Target, a phosphopantetheine-binding protein from an unclassified Crossiella (possibly just one domain of it): MEMVWDARFEALLRDALDGLPEDAPLTGQAELAALGLSSIRAMALLVALEREFDVEFDVEELDADMFTSPDSLWHALSGLMSTASH

Starting nanobody (VHH), numbered sequentially along the chain: QVQLVESGGGVVQAGGSLRLSCAASGSDYPIDVMAWYRQAPGNVRRLVAAISTGGRMINYEDSVRGRFTISRDNAENTVSLQMNSLKPEDTAIYYCNVAANVRPIRGLEESWGQGTQVTVSS

Predicted complex (target, then binder):
Amino acid sequence: MEMVWDARFEALLRDALDGLPEDAPLTGQAELAALGLSSIRAMALLVALEREFDVEFDVEELDADMFTSPDSLWHALSGLMSTASH
Amino acid sequence: QVQLVESGGGVVQAGGSLRLSCAASGSDYPIDVMAWYRQAPGNVRRLVAAISTGGRMINYEDSVRGRFTISRDNAENTVSLQMNSLKPEDTAIYYCNVAANVRPIRGLEESWGQGTQVTVSS
């Protein structure tokens, strides 16, 4: 099965979660808060994503809804990667 | 592992100011986020302010925005919280908290301080 998102994104997201077993699937609609994505973990995840994907999140446009699920976070990141490319 | 040393708590009159400081030592990895949480009696611990390593991402709880200022010194691995215009509602134990993503072996590492009491009298 092809992944919808980049494997690096999944690795970093899994690192930020606290309630997901290592071998459990991470579905696009999973509720990240229920999987342990606290406020500080979410900010640390954004820092790691900026570093890995060479993007900058717009801090004035950060929305709690972007952290709802892997799909919502990937959507935000993908938008930044499209804008950052030449 | 990471040791966090908090200072600056105490008793102050309403309208006064305090500056909290937290120094992180013993980290074998860069710290991505430093933060302050607080817990008032009978309440859950909640975020007060957080700051990223470059200082570009800063988040404040709505009730402290404009009154509190978070800053960090990356050379000293120190985070500070300047608290101005203090109110009795700010009375709480304030905790220093740090987080870093340490790939690939340790994932996200989080550490907490012991807490420092801030009491604001009316």

The site was mostly helical. It centered on target residues I40 to R51, flanked by A11 to A16 and by E56 to L62. The nanobody's CDR1 covered I40, M43, A44 and V47, its CDR2 lay against M43, L46 and E50, and its CDR3 ran from I40 toward L12 and A16.

All structures and effects on binding were computed, and none was measured. Each design was built on and compared with the template, meaning the best design up to that point.

## Design 1: I51V+N101Y

Binder I51 in CDR2 only grazed target M43, while N101 in CDR3 rested against target A48. Predicted binding improved, and both mutations entered the template.

V51 stayed as peripheral as the isoleucine. Y101, however, spread across target L12, D15, A44, L45 and A48 and hydrogen-bonded to the L12 backbone. Tyrosine was the likelier contributor, since its ring can cover nonpolar surface while its hydroxyl reaches a polar partner.

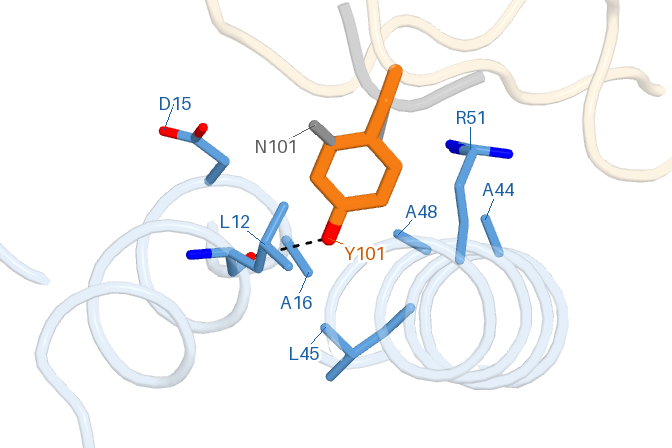
N101Y near target L12, D15, A44, L45 and A48, with the old side chain gray, the new one orange and target residues blue. Only one of the repeated predictions is pictured each time, with dashes for its possible hydrogen bonds; the discussion ignores those that don't recur across predictions.

## Design 2: D32P+L108V

In CDR1, D32 touched target V47 and formed a salt bridge with target R51. In CDR3, L108 sat against target A16, R41 and A44. The pair sharply reduced predicted binding.

P32 lost the salt bridge and hardly reached V47. V108 gained a backbone hydrogen bond with target D15 but no longer touched A44. Either loss could have mattered, and proline may also have constrained CDR1.

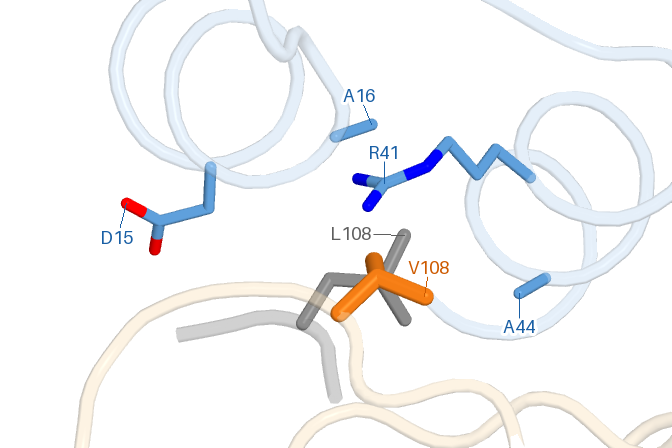
L108V beside target D15, A16, R41 and A44.

## Design 3: D32E+A99I+Y101L+L108I

The template's D32 paired with target R51, A99 touched I40, Y101 stretched from L12 to A48, and L108 met A16, R41 and A44. Predicted binding was greatly reduced.

E32 kept the salt bridge, and both it and I99 added contact with target A44. But L101 retained only A48, and I108 only R41. Those CDR3 losses probably outweighed the gains, though no single mutation could be blamed.

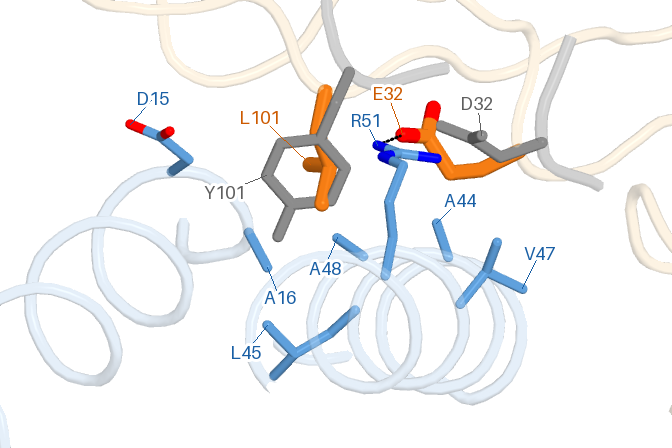
Y101L and D32E with target D15, A44, L45, V47, A48 and R51.

## Design 4: V51F+M57F

Binder V51 skimmed target M43, and binder M57 lay among target M43, L46, E50 and F57. Predicted binding was essentially unchanged, so the template stayed.

F51 remained marginal. The new ring at binder position 57 also reached target V47, V59 and L62, and binder R56 gained a salt bridge with target E56. These extra contacts brought no evident benefit.

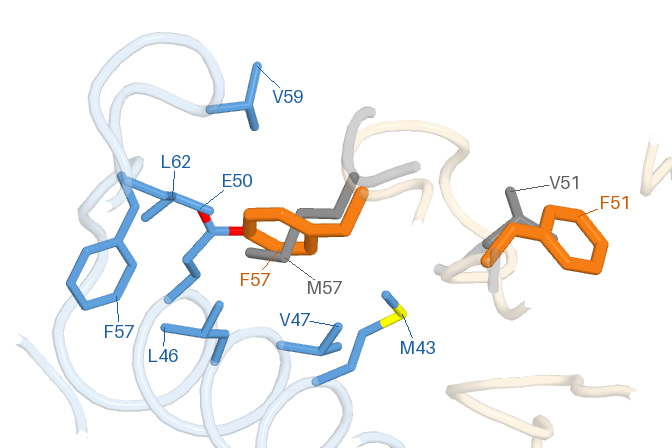
M57F and V51F near target M43, L46, V47, E50, F57, V59 and L62.

## Design 5: L108V

This time only binder L108, the neighbor of target A16, R41 and A44, was replaced. The result was reduced predicted binding.

Valine kept A16 and R41 and made backbone hydrogen bonds with D15 and R41, but it was apparently too short to reach A44. The drop was smaller than in design 2, which suggests that D32P had carried a cost of its own.

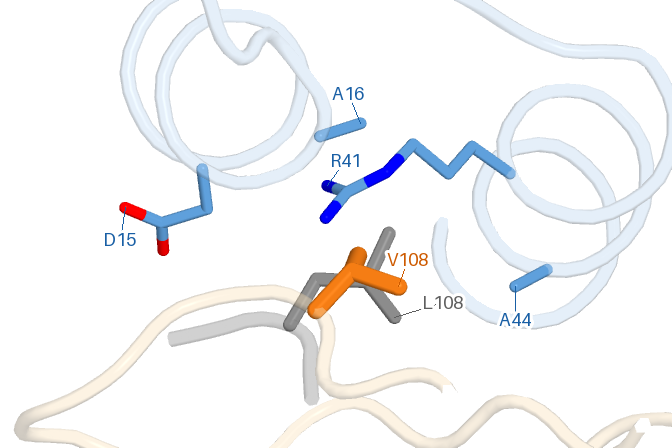
L108V with target D15, A16, R41 and A44.

## Design 6: L108D

Aspartate replaced the same binder leucine, putting a charge where a nonpolar side chain had met target A16, R41 and A44. Predicted binding was reduced by a wide margin.

The nanobody shifted on the target, leaving D108 against I40. Binder R103 found a salt bridge with target D15, but E110 lost its own with R41, and Y101 left A44. Even with an arginine nearby, this spot seemed to favor nonpolar contact, perhaps because a carboxylate is costly to strip of water.

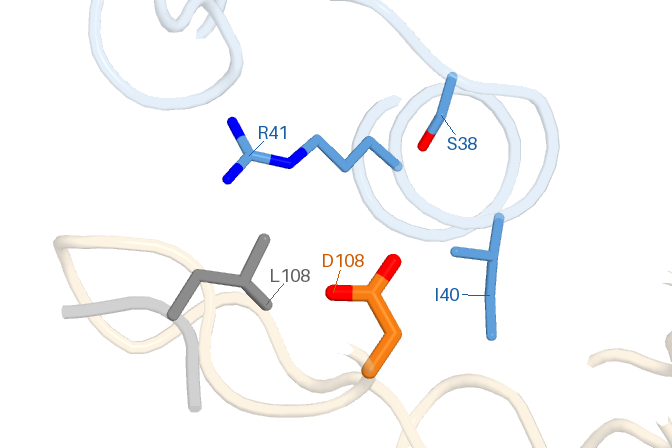
L108D near target S38, I40 and R41, with the old binder laid onto the new pose.

## Design 7: V51I+Y101N+P104G+G107R

This design undid both mutations from design 1, including the tyrosine that spanned target L12 to A48. It also replaced P104, which had no lasting target contact, and G107, which brushed D15. Together they reduced predicted binding.

N101 touched A48 and hydrogen-bonded to the A44 backbone, but left L12, D15 and L45 uncovered. The other new residues made little or no contact. Losing the ring was the simplest explanation, although the loop changes may have contributed.

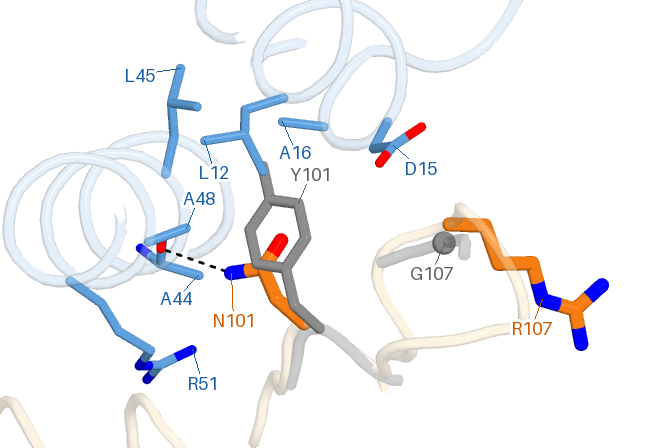
Y101N and G107R with target L12, D15, A44, L45 and A48.

## Design 8: R106E+G107N+L108I+E110M

Binder R106 and G107 lay at the fringe of target D15, with R106 also near A11. L108 met A16, R41 and A44, while E110 touched I40 and paired with R41. Predicted binding was reduced here too.

I108 missed A44, as valine had, and M110 kept I40 but could not form the salt bridge. E106 also put a negative charge near D15, while N107 stayed peripheral. Any of the first three could have hurt.

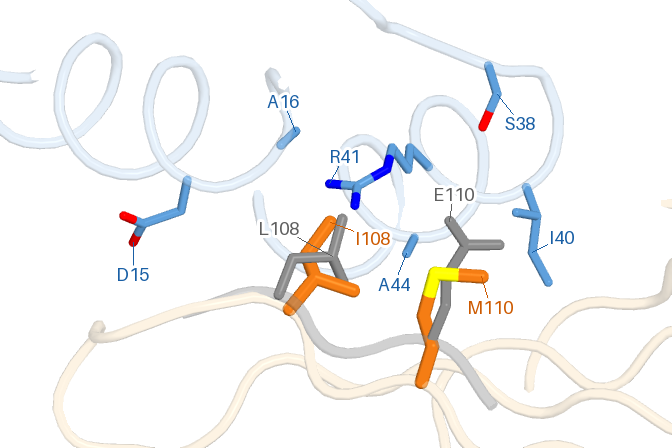
L108I and E110M around target A16, I40, R41 and A44.

## Design 9: M57L

Binder M57 again gave up its place among target M43, L46, E50 and F57, now to leucine. This left predicted binding about unchanged, and the methionine was retained.

L57 touched only target L46 and V59. Elsewhere, binder Y37 met target I40 and R103 paired with D15, possibly compensating. Together with design 4, this suggested that position 57 accepts hydrophobic side chains of different shapes.

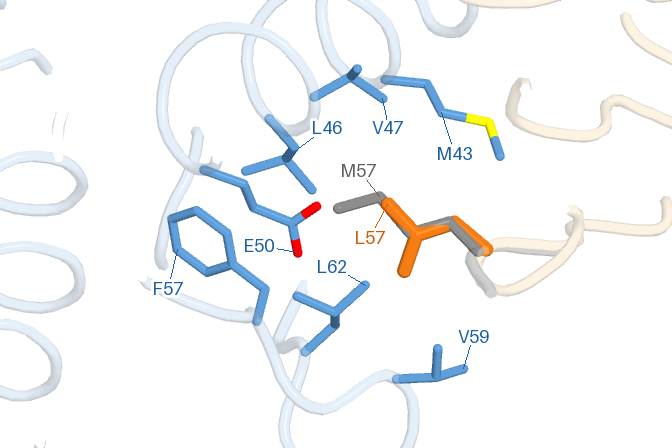
M57L among target M43, L46, E50, F57 and V59.

## Design 10: V33I+A35V+A50N+R103G

Three small binder residues faced the center of the site: V33 against target I40, M43 and A44, A35 against I40, and A50 against M43. Binder R103 sat near the like charge of target R51. A large reduction in predicted binding followed.

I33 and V35 found no new partners, N50 barely reached M43, and G103 had no stable contact. Binder M57 also lost target M43 and E50. Larger side chains may have crowded a snug region, or glycine may have loosened CDR3.

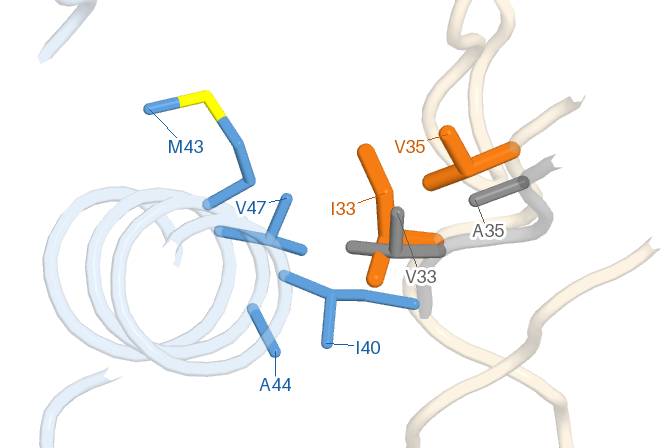
V33I and A35V facing target I40, M43, A44 and V47.

## Design 11: A99L

Binder A99, near the start of CDR3, touched only target I40. Leucine improved predicted binding and was carried forward.

L99 reached R41 and A44 as well as I40, probably filling space that alanine had left open. The surrounding contacts rearranged: binder Y37 took up I40 while A35 and N97 lost it, and S52 met target M43. As the only mutation, A99L could be credited with the gain.

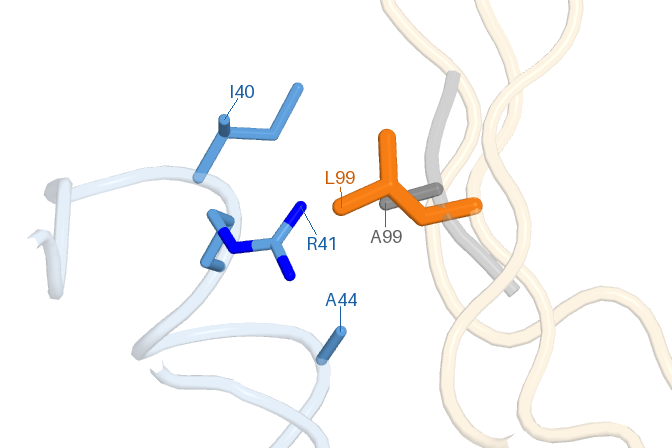
A99L against target I40, R41 and A44.

## Design 12: T53Y+P104E+I105P+E109I

Binder T53 only just reached target V47, and P104, I105 and E109 had no persistent contact with the target. Predicted binding improved, and all four joined the template.

The new residues were no more engaged than the old, so their own contacts did not explain the gain. Binder R106, however, now lay against target D15 and formed a salt bridge with it. The CDR3 mutations may have reshaped the loop to allow this, but none was tested alone.

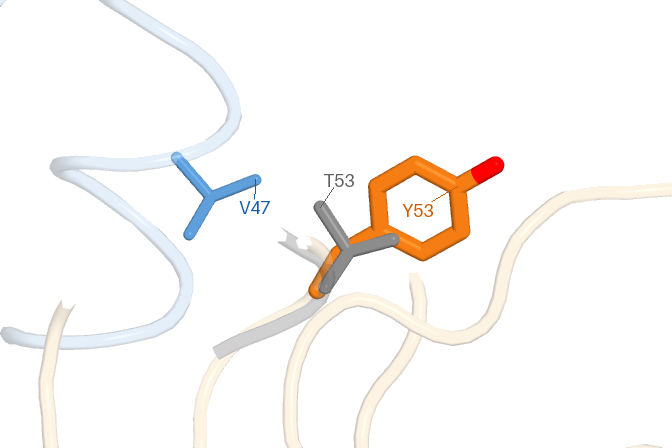
T53Y near target V47.

## Design 13: V51I

Binder V51, still at the edge of target M43, was returned to isoleucine. Predicted binding was effectively unchanged, and the template kept valine.

I51 was just as marginal, although binder M57 picked up target L62. This neutral reversal supported N101Y as the source of the gain in design 1.

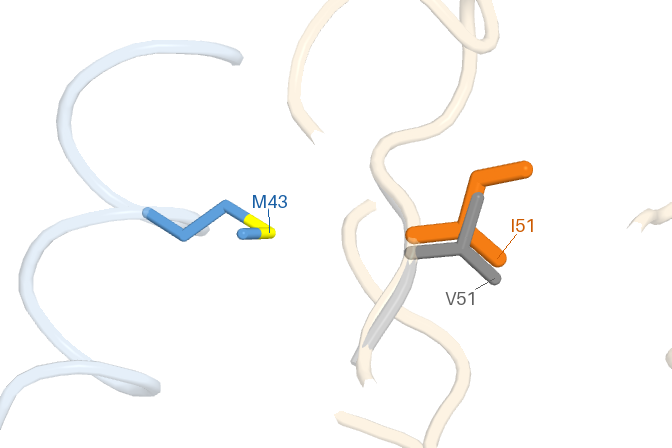
V51I beside target M43.

## Design 14: V51I+G54S

The same reversal near target M43 was combined with a mutation at binder G54, which had no regular target contact. Predicted binding again came out about unchanged, and neither was kept.

I51 still only brushed M43, S54 found no partner, and binder R56 lost its contact with target V59. Both positions probably lay too far from the target for such modest changes to matter.

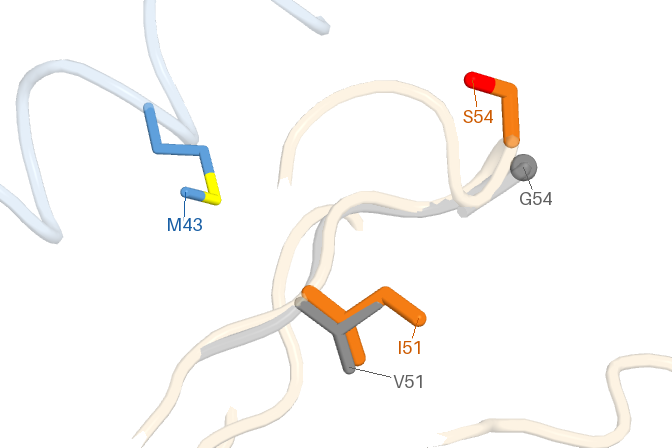
V51I and G54S, with target M43.

## Design 15: L99W

Tryptophan replaced binder L99, which covered target I40, R41 and A44. With predicted binding practically unchanged, leucine stayed.

W99 held I40 and R41 but not A44. The position evidently had room for a large ring, whose broad surface may have offset the lost contact.

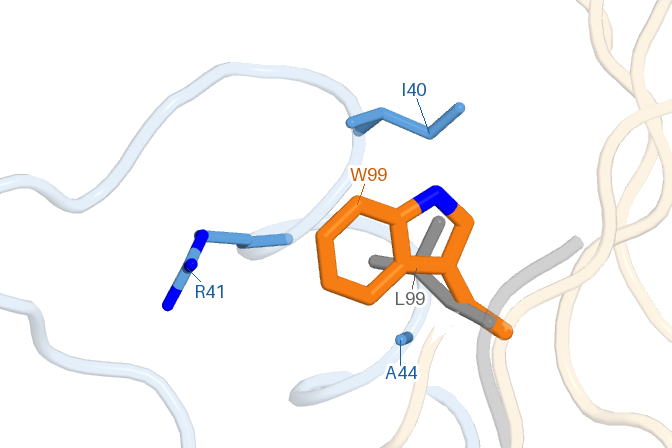
L99W with target I40, R41 and A44.

## Design 16: L108F

An aromatic ring took the place of binder L108, between target A16, R41 and A44. It reduced predicted binding.

F108 kept A16 and A44 but traded R41 for D15 and L45, moving into the area covered by binder Y101. The tyrosine lost A44 and exchanged its hydrogen bond to the L12 backbone for one to D15. The two rings probably competed for space.

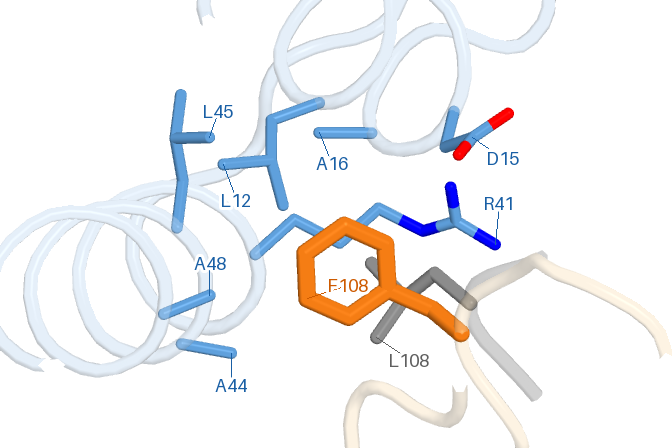
L108F among target L12, D15, A16, R41, A44 and L45.

## What the predictions favor

The best design overall was design 12, which carried I51V+T53Y+A99L+N101Y+P104E+I105P+E109I relative to the start. Its predicted binding was greatly improved, and its interface was modelled with confidence.

Final sequence: QVQLVESGGGVVQAGGSLRLSCAASGSDYPIDVMAWYRQAPGNVRRLVAAVSYGGRMINYEDSVRGRFTISRDNAENTVSLQMNSLKPEDTAIYYCNVLAYVREPRGLIESWGQGTQVTVSS

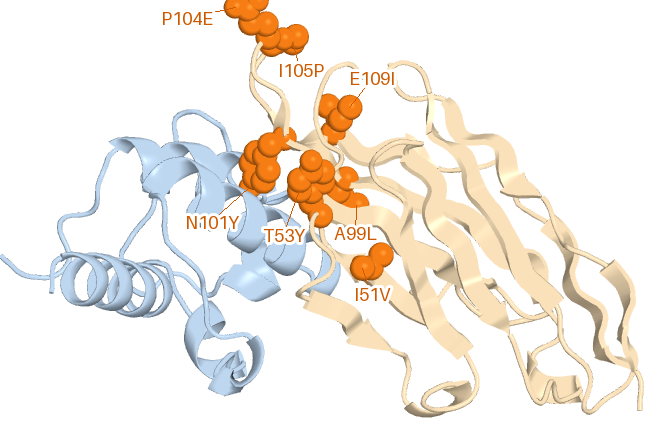
The final complex, with the target pale blue, the binder pale orange and side chains that differ from the start as orange spheres.

The predictions favored close hydrophobic cover from CDR3. That meant a large nonpolar residue at binder position 99 (leucine or tryptophan) over target I40 and R41, tyrosine at 101 spanning L12 to A48, and leucine at 108 bridging A16, R41 and A44. Position 108 was the most clearly selective, since valine, aspartate and phenylalanine each reduced predicted binding on their own.

Around this core, the best model paired binder D32 with target R51, R56 with target E50, and R106 with target D15, though no mutation tested these salt bridges in isolation. Binder position 57 tolerated several hydrophobic residues near target L46, and position 51 made little difference.

Beyond replacing L108, the predictions argued against proline at 32, giving up Y101, and enlarging the small residues at 33, 35 and 50 that face target I40 and M43. These last warnings are less certain, because each came from designs with several mutations.